# Minibinder variants against bacteriohemerythrin

The target was bacteriohemerythrin from Fundidesulfovibrio.

Target sequence: MPVIQWEERMSVGVYLIDEQHRELVGLINAIDHAVDRGAGRDEVSRYIRRFYDYTTTHFKTEESLMDHATYPEYFTQVREHLDCSLKALEFHRRFVEESDFDLKAFLDYIVAWFINHTVGIDQTLADHLLKRGLQDRMR

Starting binder sequence: LKELLDYWRRMLRRFEEIYRALKDAEDAGGGDDGSAASAAAAAAARFYSFEDLLEFKRDMRELLPILLDLLDQ

Predicted complex (target, then binder):
């Protein structure tokens, strides 16, 4: 059973962002599935690293769509991305160093973060992009 | 590594505060009247630039995968 299921309320209405969010959902569920079936630490580690690498790509994509001169929430978006990246690094350190690291608690955190980020600041970014496009046409 | 992460979290909050100050100074106007309050706001904003914040972002973005690779060793 997936730990997170894609729902249409998670869509922000920008195709590239929605497609990357769907990919992230799949990667989160892949980690959960591996943990649930008792996969070895090497296999779980590969899924976790795949998730970290794609998250970095996704954040770069969103940041490339923003312009600090015209998007008022630019630094808020960047702040959430960098804070998530720092949190992921701390969790990875604990996973590597602590044989009893609670991967389920980590997954719960990531799911909550993903949902809050997607329906929050990512929606604000999507709204900004759509409004900007309409205003640019009137010029 | 814990100390580095704590330092970076504090730096992120500080840079968000600086960003808000830069935007507040920009919104208060260019200070064409030269008032003391307007000059003080403009002076505070001039200690930092948006380019300084972008450089910090780029530096952190480049370092994080290196640290992940080191942890995997």
């Amino acid at each position: 059973m997936p730990v997170i299921q894609w729902e249409e309320r998670m869509s922000v209405g920008v195709y590239l962002i929605d497609e990357q969010h769907r990919e992230l959902v799949g990667l989160i569920n892949a980690i959960d599935h591996a943990v649930d079936r008792g996969a070895g630490r090497d296999e779980v580690s590969r899924y976790i690293r795949r998730f970290y690498d794609y998250t970095t790509t996704h954040f770069k994509t969103e940041e490339s769509l923003m312009d600090h001169a015209t998007y008022p929430e630019y630094f808020t978006q960047v702040r959430e991305h960098l804070d998530c990246s720092l949190k992921a690094l701390e969790f990875h350190r604990r996973f590597v160093e602590e044989s009893d690291f609670d991967l389920k608690a980590f997954l719960d955190y990531i799911v909550a973060w993903f949902i809050n980020h997607t329906v929050g600041i990512d929606q604000t970014l999507a709204d900004h992009l759509l409004k900007r496009g309409l205003q640019d046409r009137m010029r | 590594l814990k100390e580095l992460l704590d330092y970076w979290r504090r730096m992120l909050r500080r840079f968000e505060e600086i960003y808000r100050a830069l935007k507040d100074a920009e919104d208060a106007g260019g200070g064409d009247d030269g008032s003391a309050a307007s000059a003080a706001a403009a002076a505070a904003a001039r200690f930092y630039s948006f380019e300084d914040l972008l450089e910090f972002k780029r530096d952190m973005r480049e370092l994080l995968p290196i640290l992940l690779d080191l942890l995997d060793q």

Every structure and binding outcome described here was predicted by computation, not measured.

## 1. L to W at position 12, L to A at position 67

Together, these replacements did essentially nothing to predicted binding. In the binder's first helix, W12 kept the leucine's contacts with target L82, D83 and L86 and also reached R79. In its third helix, the smaller A67 still touched target L89. Gains and losses elsewhere may have offset each other, and the parent sequence was kept.

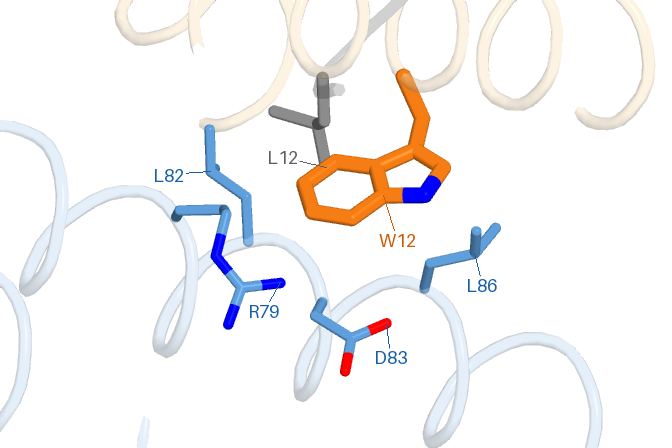
L to W at binder position 12 beside target R79, L82, D83 and L86, with the old side chain gray, the new one orange and target residues blue. The close-ups each come from a single predicted structure, whose polar contacts are dashed; the text goes by what most predictions agree on, which may be fewer bonds.

## 2. R to E at position 9

This variant was predicted to be as good a binder as the parent sequence, which was retained. Both side chains lay against target L86 from the first helix. That contact probably used their hydrocarbon stems, which would explain why reversing the charge mattered little.

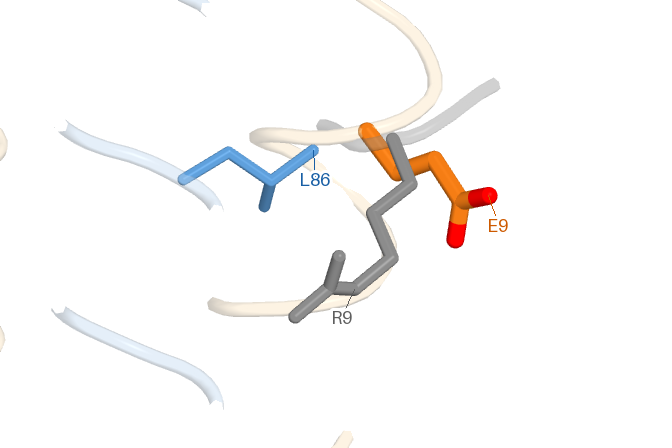
R to E at binder position 9 beside target L86, with the old binder overlaid on the new pose.

## 3. E to D at position 16, D to N at position 69

The modelled interface bound no differently, so neither replacement was kept. Binder D16 stayed against target R79 and added a salt bridge to it, while N69 reduced a salt bridge with target R49 to a hydrogen bond. One charge pair may simply have been traded for another.

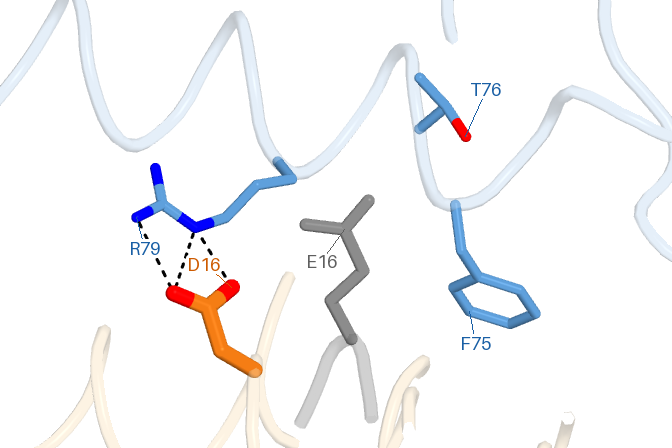
E to D at binder position 16 near target F75, T76 and R79.

## 4. F to N at position 15, L to V at position 54

This pair greatly destabilized the predicted complex and was discarded. Binder F15 had rested on target F75, and L54 on neighboring Y74. The variant could not be placed reliably, so its contacts were unknown. Polar asparagine and shorter valine plausibly covered these aromatic rings less well, but their effects could not be separated.

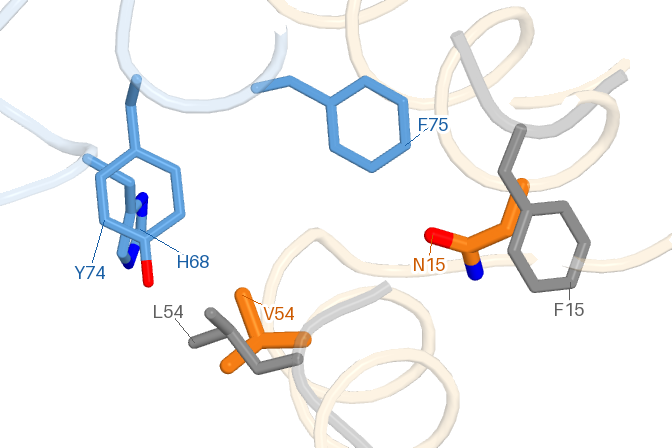
F to N at binder position 15 and L to V at position 54, overlaid on the earlier pose near target H68, Y74 and F75.

## 5. L to K at position 67

With the parent sequence as the baseline, this replacement lowered predicted affinity and was dropped. Binder L67 had touched target L89, and the lysine variant had no dependable binding arrangement. Since alanine had been tolerated in variant 1, the likelier problem was a long, charged side chain beside a nonpolar surface.

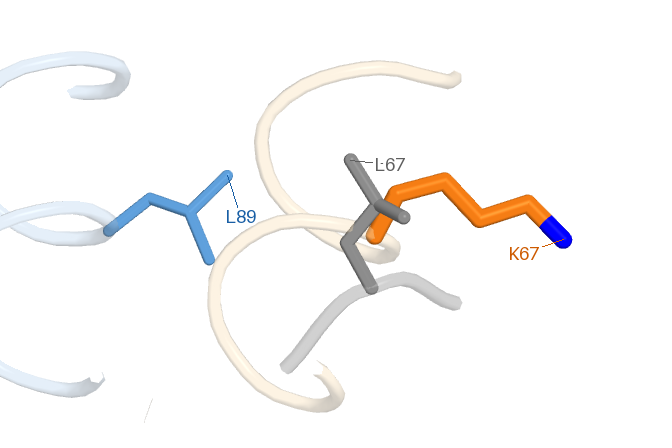
L to K at binder position 67, overlaid on the earlier pose beside target L89.

## 6. L to Y at position 5, W to D at position 8

These first-helix replacements reduced predicted binding and were not carried forward. Binder Y5 lay against target E90, whereas leucine had touched L89. Binder D8 still met target L86, but offered a small charged group in place of a broad ring. Either change could have weakened the cover over these target leucines.

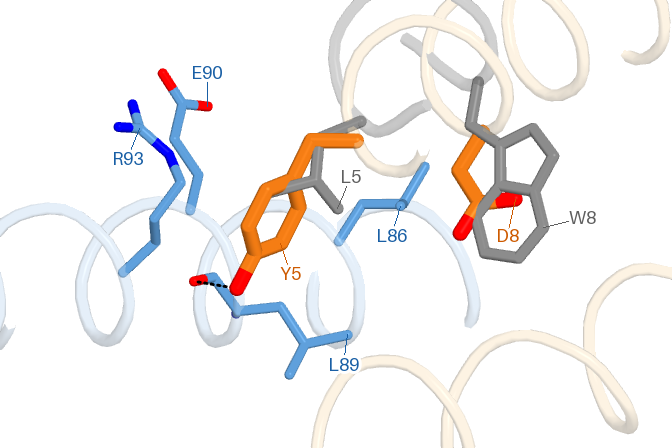
L to Y at binder position 5 and W to D at position 8 near target L86, L89, E90 and R93, with the old binder overlaid on the new pose.

## 7. W to Y at position 8

This variant was a better predicted binder and became the parent sequence. Binder Y8 preserved the tryptophan's contact with target L86 and added a hydrogen bond to the backbone of target L82. Tyrosine apparently suited the site because its ring covered the leucine while its hydroxyl reached a polar partner.

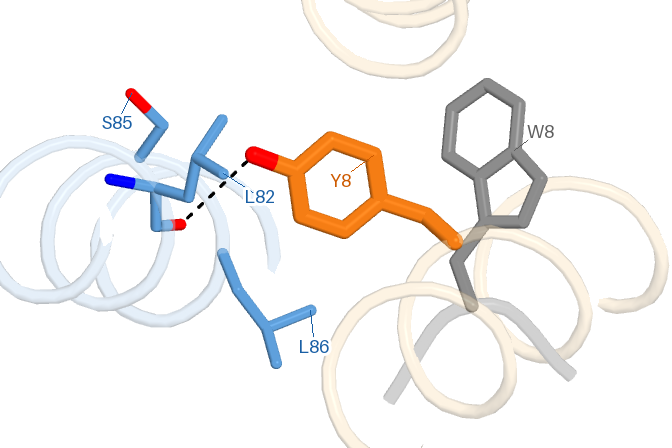
W to Y at binder position 8 near target L82, S85 and L86, with the old binder overlaid on the new pose.

## 8. R to I at position 9, R to E at position 61

The interface was predicted to bind worse, and the parent sequence stood. Binder I9 still touched target L86 but lost the salt bridge that R9 now made with E90. In the third helix, R61 had lain against target K60 and paired with E63; E61 instead put a negative charge near E63. Binder K57 also lost its hydrogen bond to target Y74. Repulsion was a plausible cause, though position 61 was never changed alone.

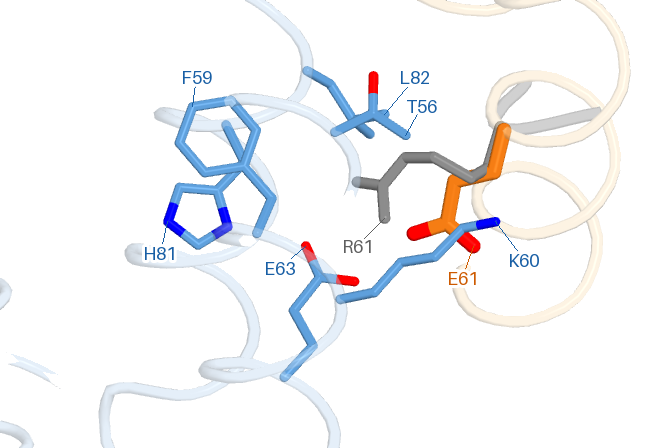
R to E at binder position 61 near target T56, F59, K60 and E63.

## 9. L to M at position 5, L to R at position 53

The predicted outcome was a far less stable complex, and both replacements were rejected. Binder L5 had contacted target L89 and R93, while L53, in the third helix, had met F75. No trustworthy pose emerged for the variant. Arginine beside a nonpolar ring seemed the harsher change, but methionine could also have contributed.

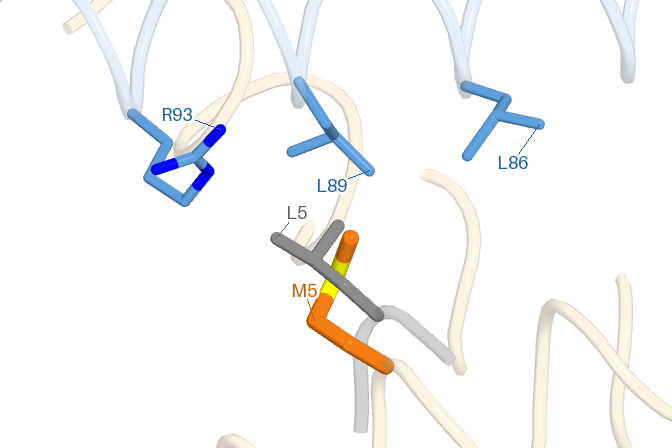
L to M at binder position 5, overlaid on the earlier pose near target L86, L89 and R93.

## 10. L to W at position 54

Relative to the parent sequence, this replacement lowered predicted affinity and was set aside. Binder L54 had fitted against target H68, Y74 and F75, whereas W54 touched only Y74. The large, rigid ring probably could not settle among these residues as leucine had.

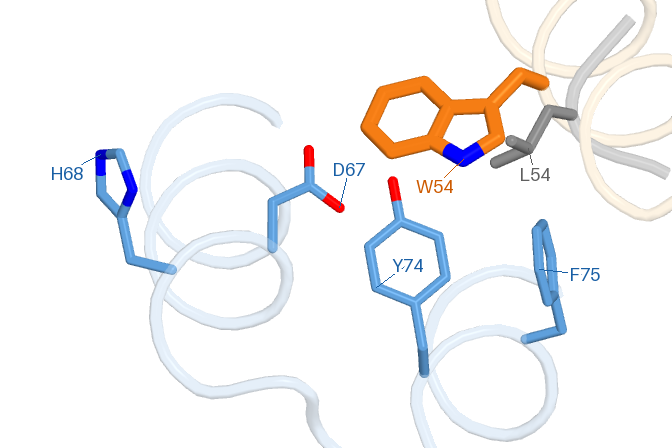
L to W at binder position 54 near target D67, H68, Y74 and F75.

## 11. D to G at position 32, L to Q at position 64

These replacements improved predicted binding, and both entered the parent sequence. Binder position 32 lay in a loop and had no lasting target contact with either residue. In the third helix, Q64 gave up the leucine's contact with target L89 but stayed against S85 and formed a hydrogen bond to it. An amide may have suited that polar spot, although an indirect effect of the loop glycine could not be excluded.

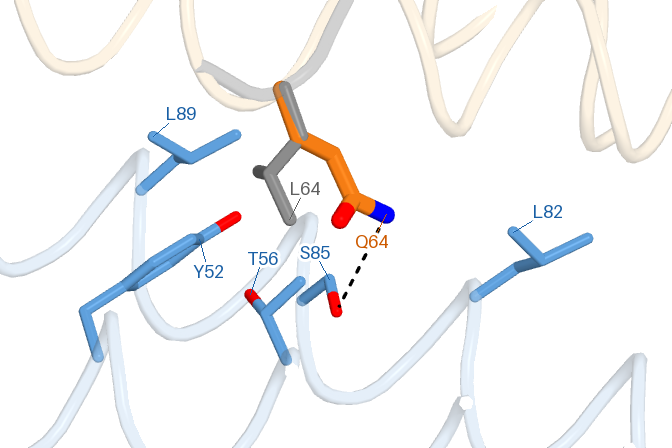
L to Q at binder position 64 near target Y52, T56, L82, S85 and L89.

## 12. Y to S at position 8, L to Y at position 53

This variant was predicted to be a far worse binder than the parent sequence and was abandoned. Its placement was too uncertain to assign contacts. Serine was probably too short to replace binder Y8 against target L86 and the L82 backbone, and tyrosine may have crowded target F75 where binder L53 had fitted.

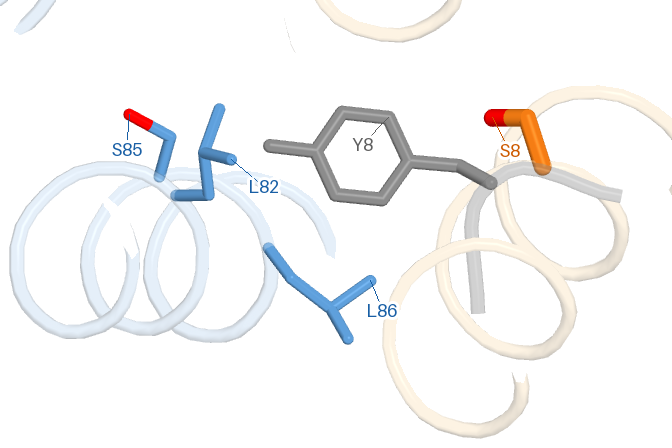
Y to S at binder position 8, overlaid on the earlier pose near target L82, S85 and L86.

## 13. L to I at position 71

The modelled interface bound better, and this variant became the parent sequence. Near the end of the third helix, I71 kept the leucine's contacts with target H92 and R93 and added L89 and V96. Binder D72 also regained a hydrogen bond to target H92. Because the two side chains are isomers, the gain probably came from shape, with the earlier branch fitting this patch more closely.

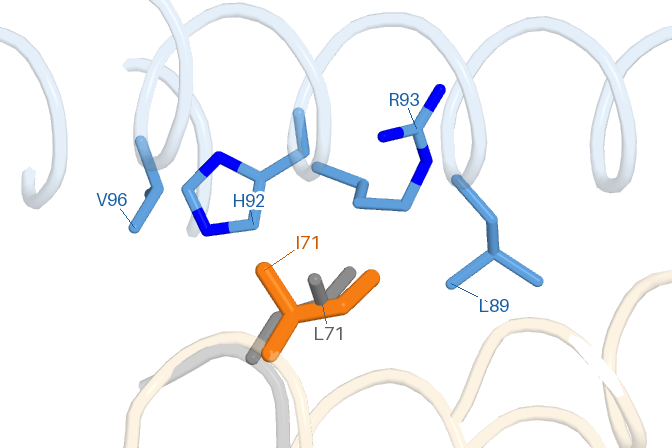
L to I at binder position 71 among target L89, H92, R93 and V96.

## 14. L to F at position 5, D to E at position 72

This pair stabilized the predicted complex and was carried forward. Binder L5 had only grazed target L86, L89, E90 and R93, whereas F5 lay firmly against them. The longer binder E72 kept the salt bridge to target R49 and the hydrogen bond to H92, and also rested along R49. Meanwhile, binder Q64 traded its hydrogen bond to target S85 for contact with L89, and binder D69 lost its salt bridge to R49. Fuller packing at either replaced position could have explained the gain.

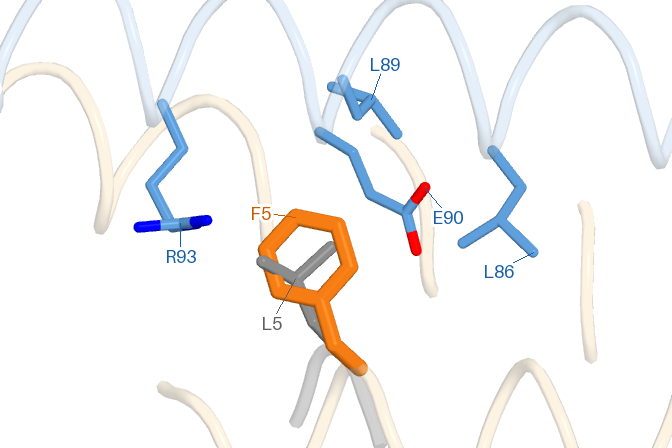
L to F at binder position 5 among target L86, L89, E90 and R93.

## 15. Y to N at position 19

This replacement kept predicted affinity at the level of the parent sequence and was not adopted. In the first helix, N19 still touched target F75 and added a hydrogen bond to T76, while binder K23 gained a salt bridge to target E73. These polar contacts may have made up for the lost ring.

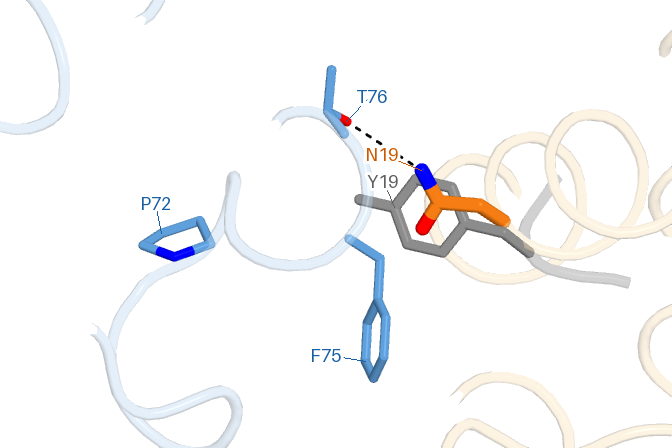
Y to N at binder position 19 near target P72, F75 and T76.

## 16. G to A at position 31, F to K at position 50

The effect on predicted binding was negligible, and the parent sequence remained. Binder loop position 31 made no persistent target contact either way. In the third helix, K50 touched target F75 as phenylalanine had, presumably through its hydrocarbon stem. Binder L54 lost contact with target H68 and Y74, perhaps offset by a salt bridge between binder K23 and target E73.

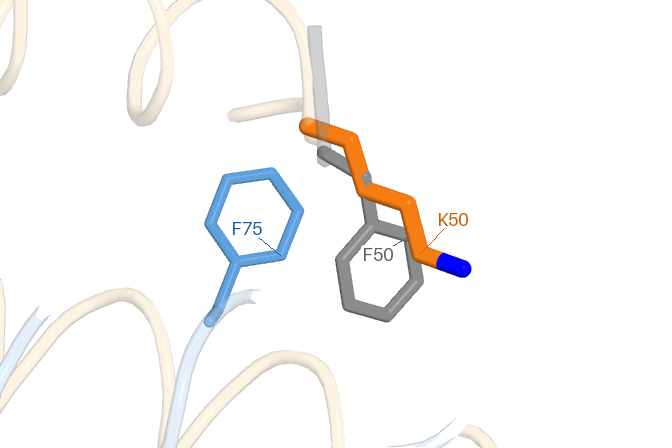
F to K at binder position 50 beside target F75.

## 17. F to P at position 5, F to Y at position 15

This variant was a worse predicted binder than the parent sequence and was not kept. Binder P5 touched only target E90, losing L86, L89 and R93, and proline may also have disturbed the first helix. Binder Y15 retained contacts with target F75, V78 and R79 and added a hydrogen bond to the F75 backbone. The contacts pointed toward proline as the cause, without isolating it.

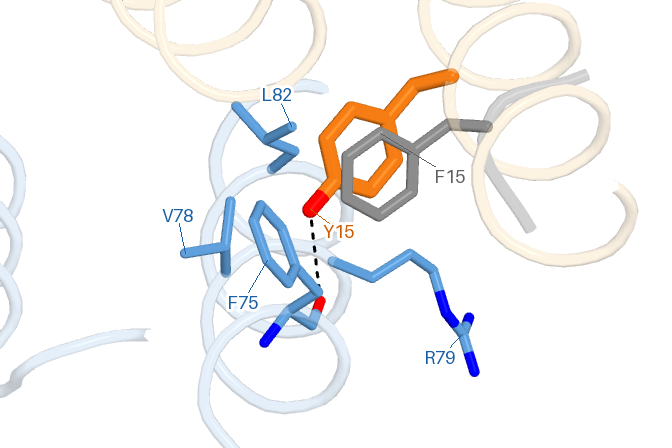
F to Y at binder position 15 near target F75, V78, R79 and L82.

## 18. F to M at position 15

The interface was predicted to bind about the same, so phenylalanine stayed. Binder M15 held on to target F75 and exchanged V78 and R79 for L82, while binder L12 picked up R79. A sizeable nonpolar side chain seemed sufficient here, even without a ring.

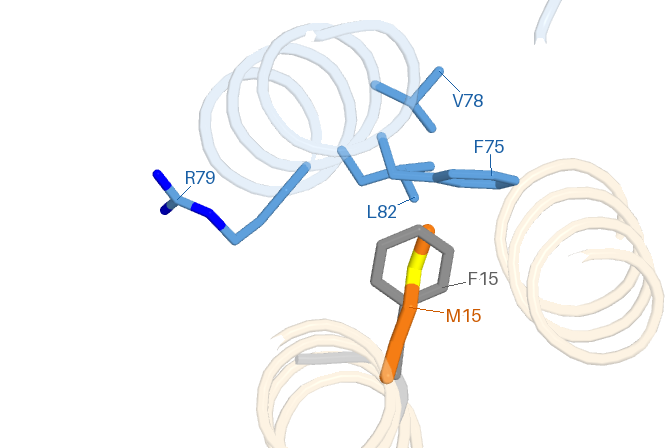
F to M at binder position 15 near target F75, V78, R79 and L82.

## 19. L to R at position 70

This replacement left the predicted complex about as stable as before and was not retained. Neither side chain made sustained contact with the target from this third-helix position, which probably explained why the added charge was tolerated.

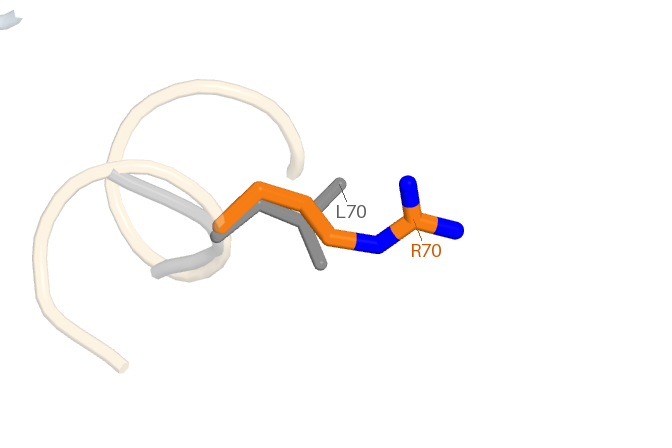
L to R at binder position 70, with no target residue close enough to be drawn.

## The final design and what the target favored

Variant 14 was the best design overall, with a confidently modelled interface and far better predicted binding than the start. It carried L to F at position 5, W to Y at 8, D to G at 32, L to Q at 64, L to I at 71 and D to E at 72.

Final binder sequence: LKELFDYYRRMLRRFEEIYRALKDAEDAGGGGDGSAASAAAAAAARFYSFEDLLEFKRDMRELQPILLDLIEQ

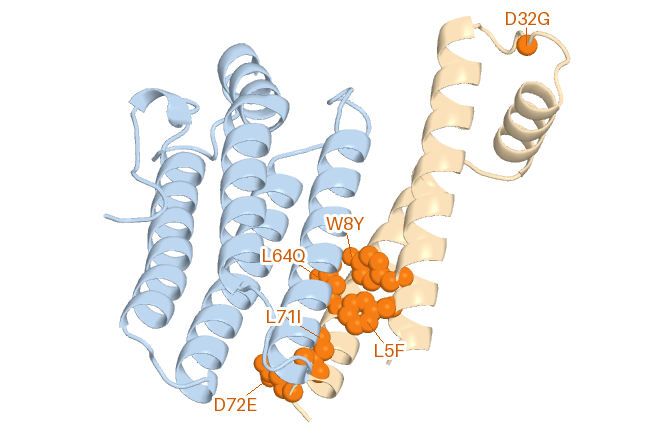
The final complex, with the target pale blue, the binder pale orange and side chains that differed from the start as orange spheres.

The predictions favored well-fitted nonpolar side chains on the binder's first and third helices. Around target L82, L86, L89 and V96, these were F5, L12, M60, L67 and I71, together with Y8, whose hydroxyl reached the target backbone. Around target Y74 and F75, they favored phenylalanine or methionine at binder position 15 and leucine at 53 and 54, although 53 was only changed in pairs.

The favored polar residues had matching partners: binder K57 and R61 with target E63, binder E72 with target R49 and H92, and binder Q64, which in the final model formed a hydrogen bond to target Y52. Binder positions 9, 19, 50 and 70 tolerated quite different side chains.

The predictions argued against lysine at binder position 67 and tryptophan at 54. Less directly, paired replacements argued against proline at 5, small polar residues at 8 or 15, arginine or tyrosine at 53, and a negative charge at 61 beside target E63.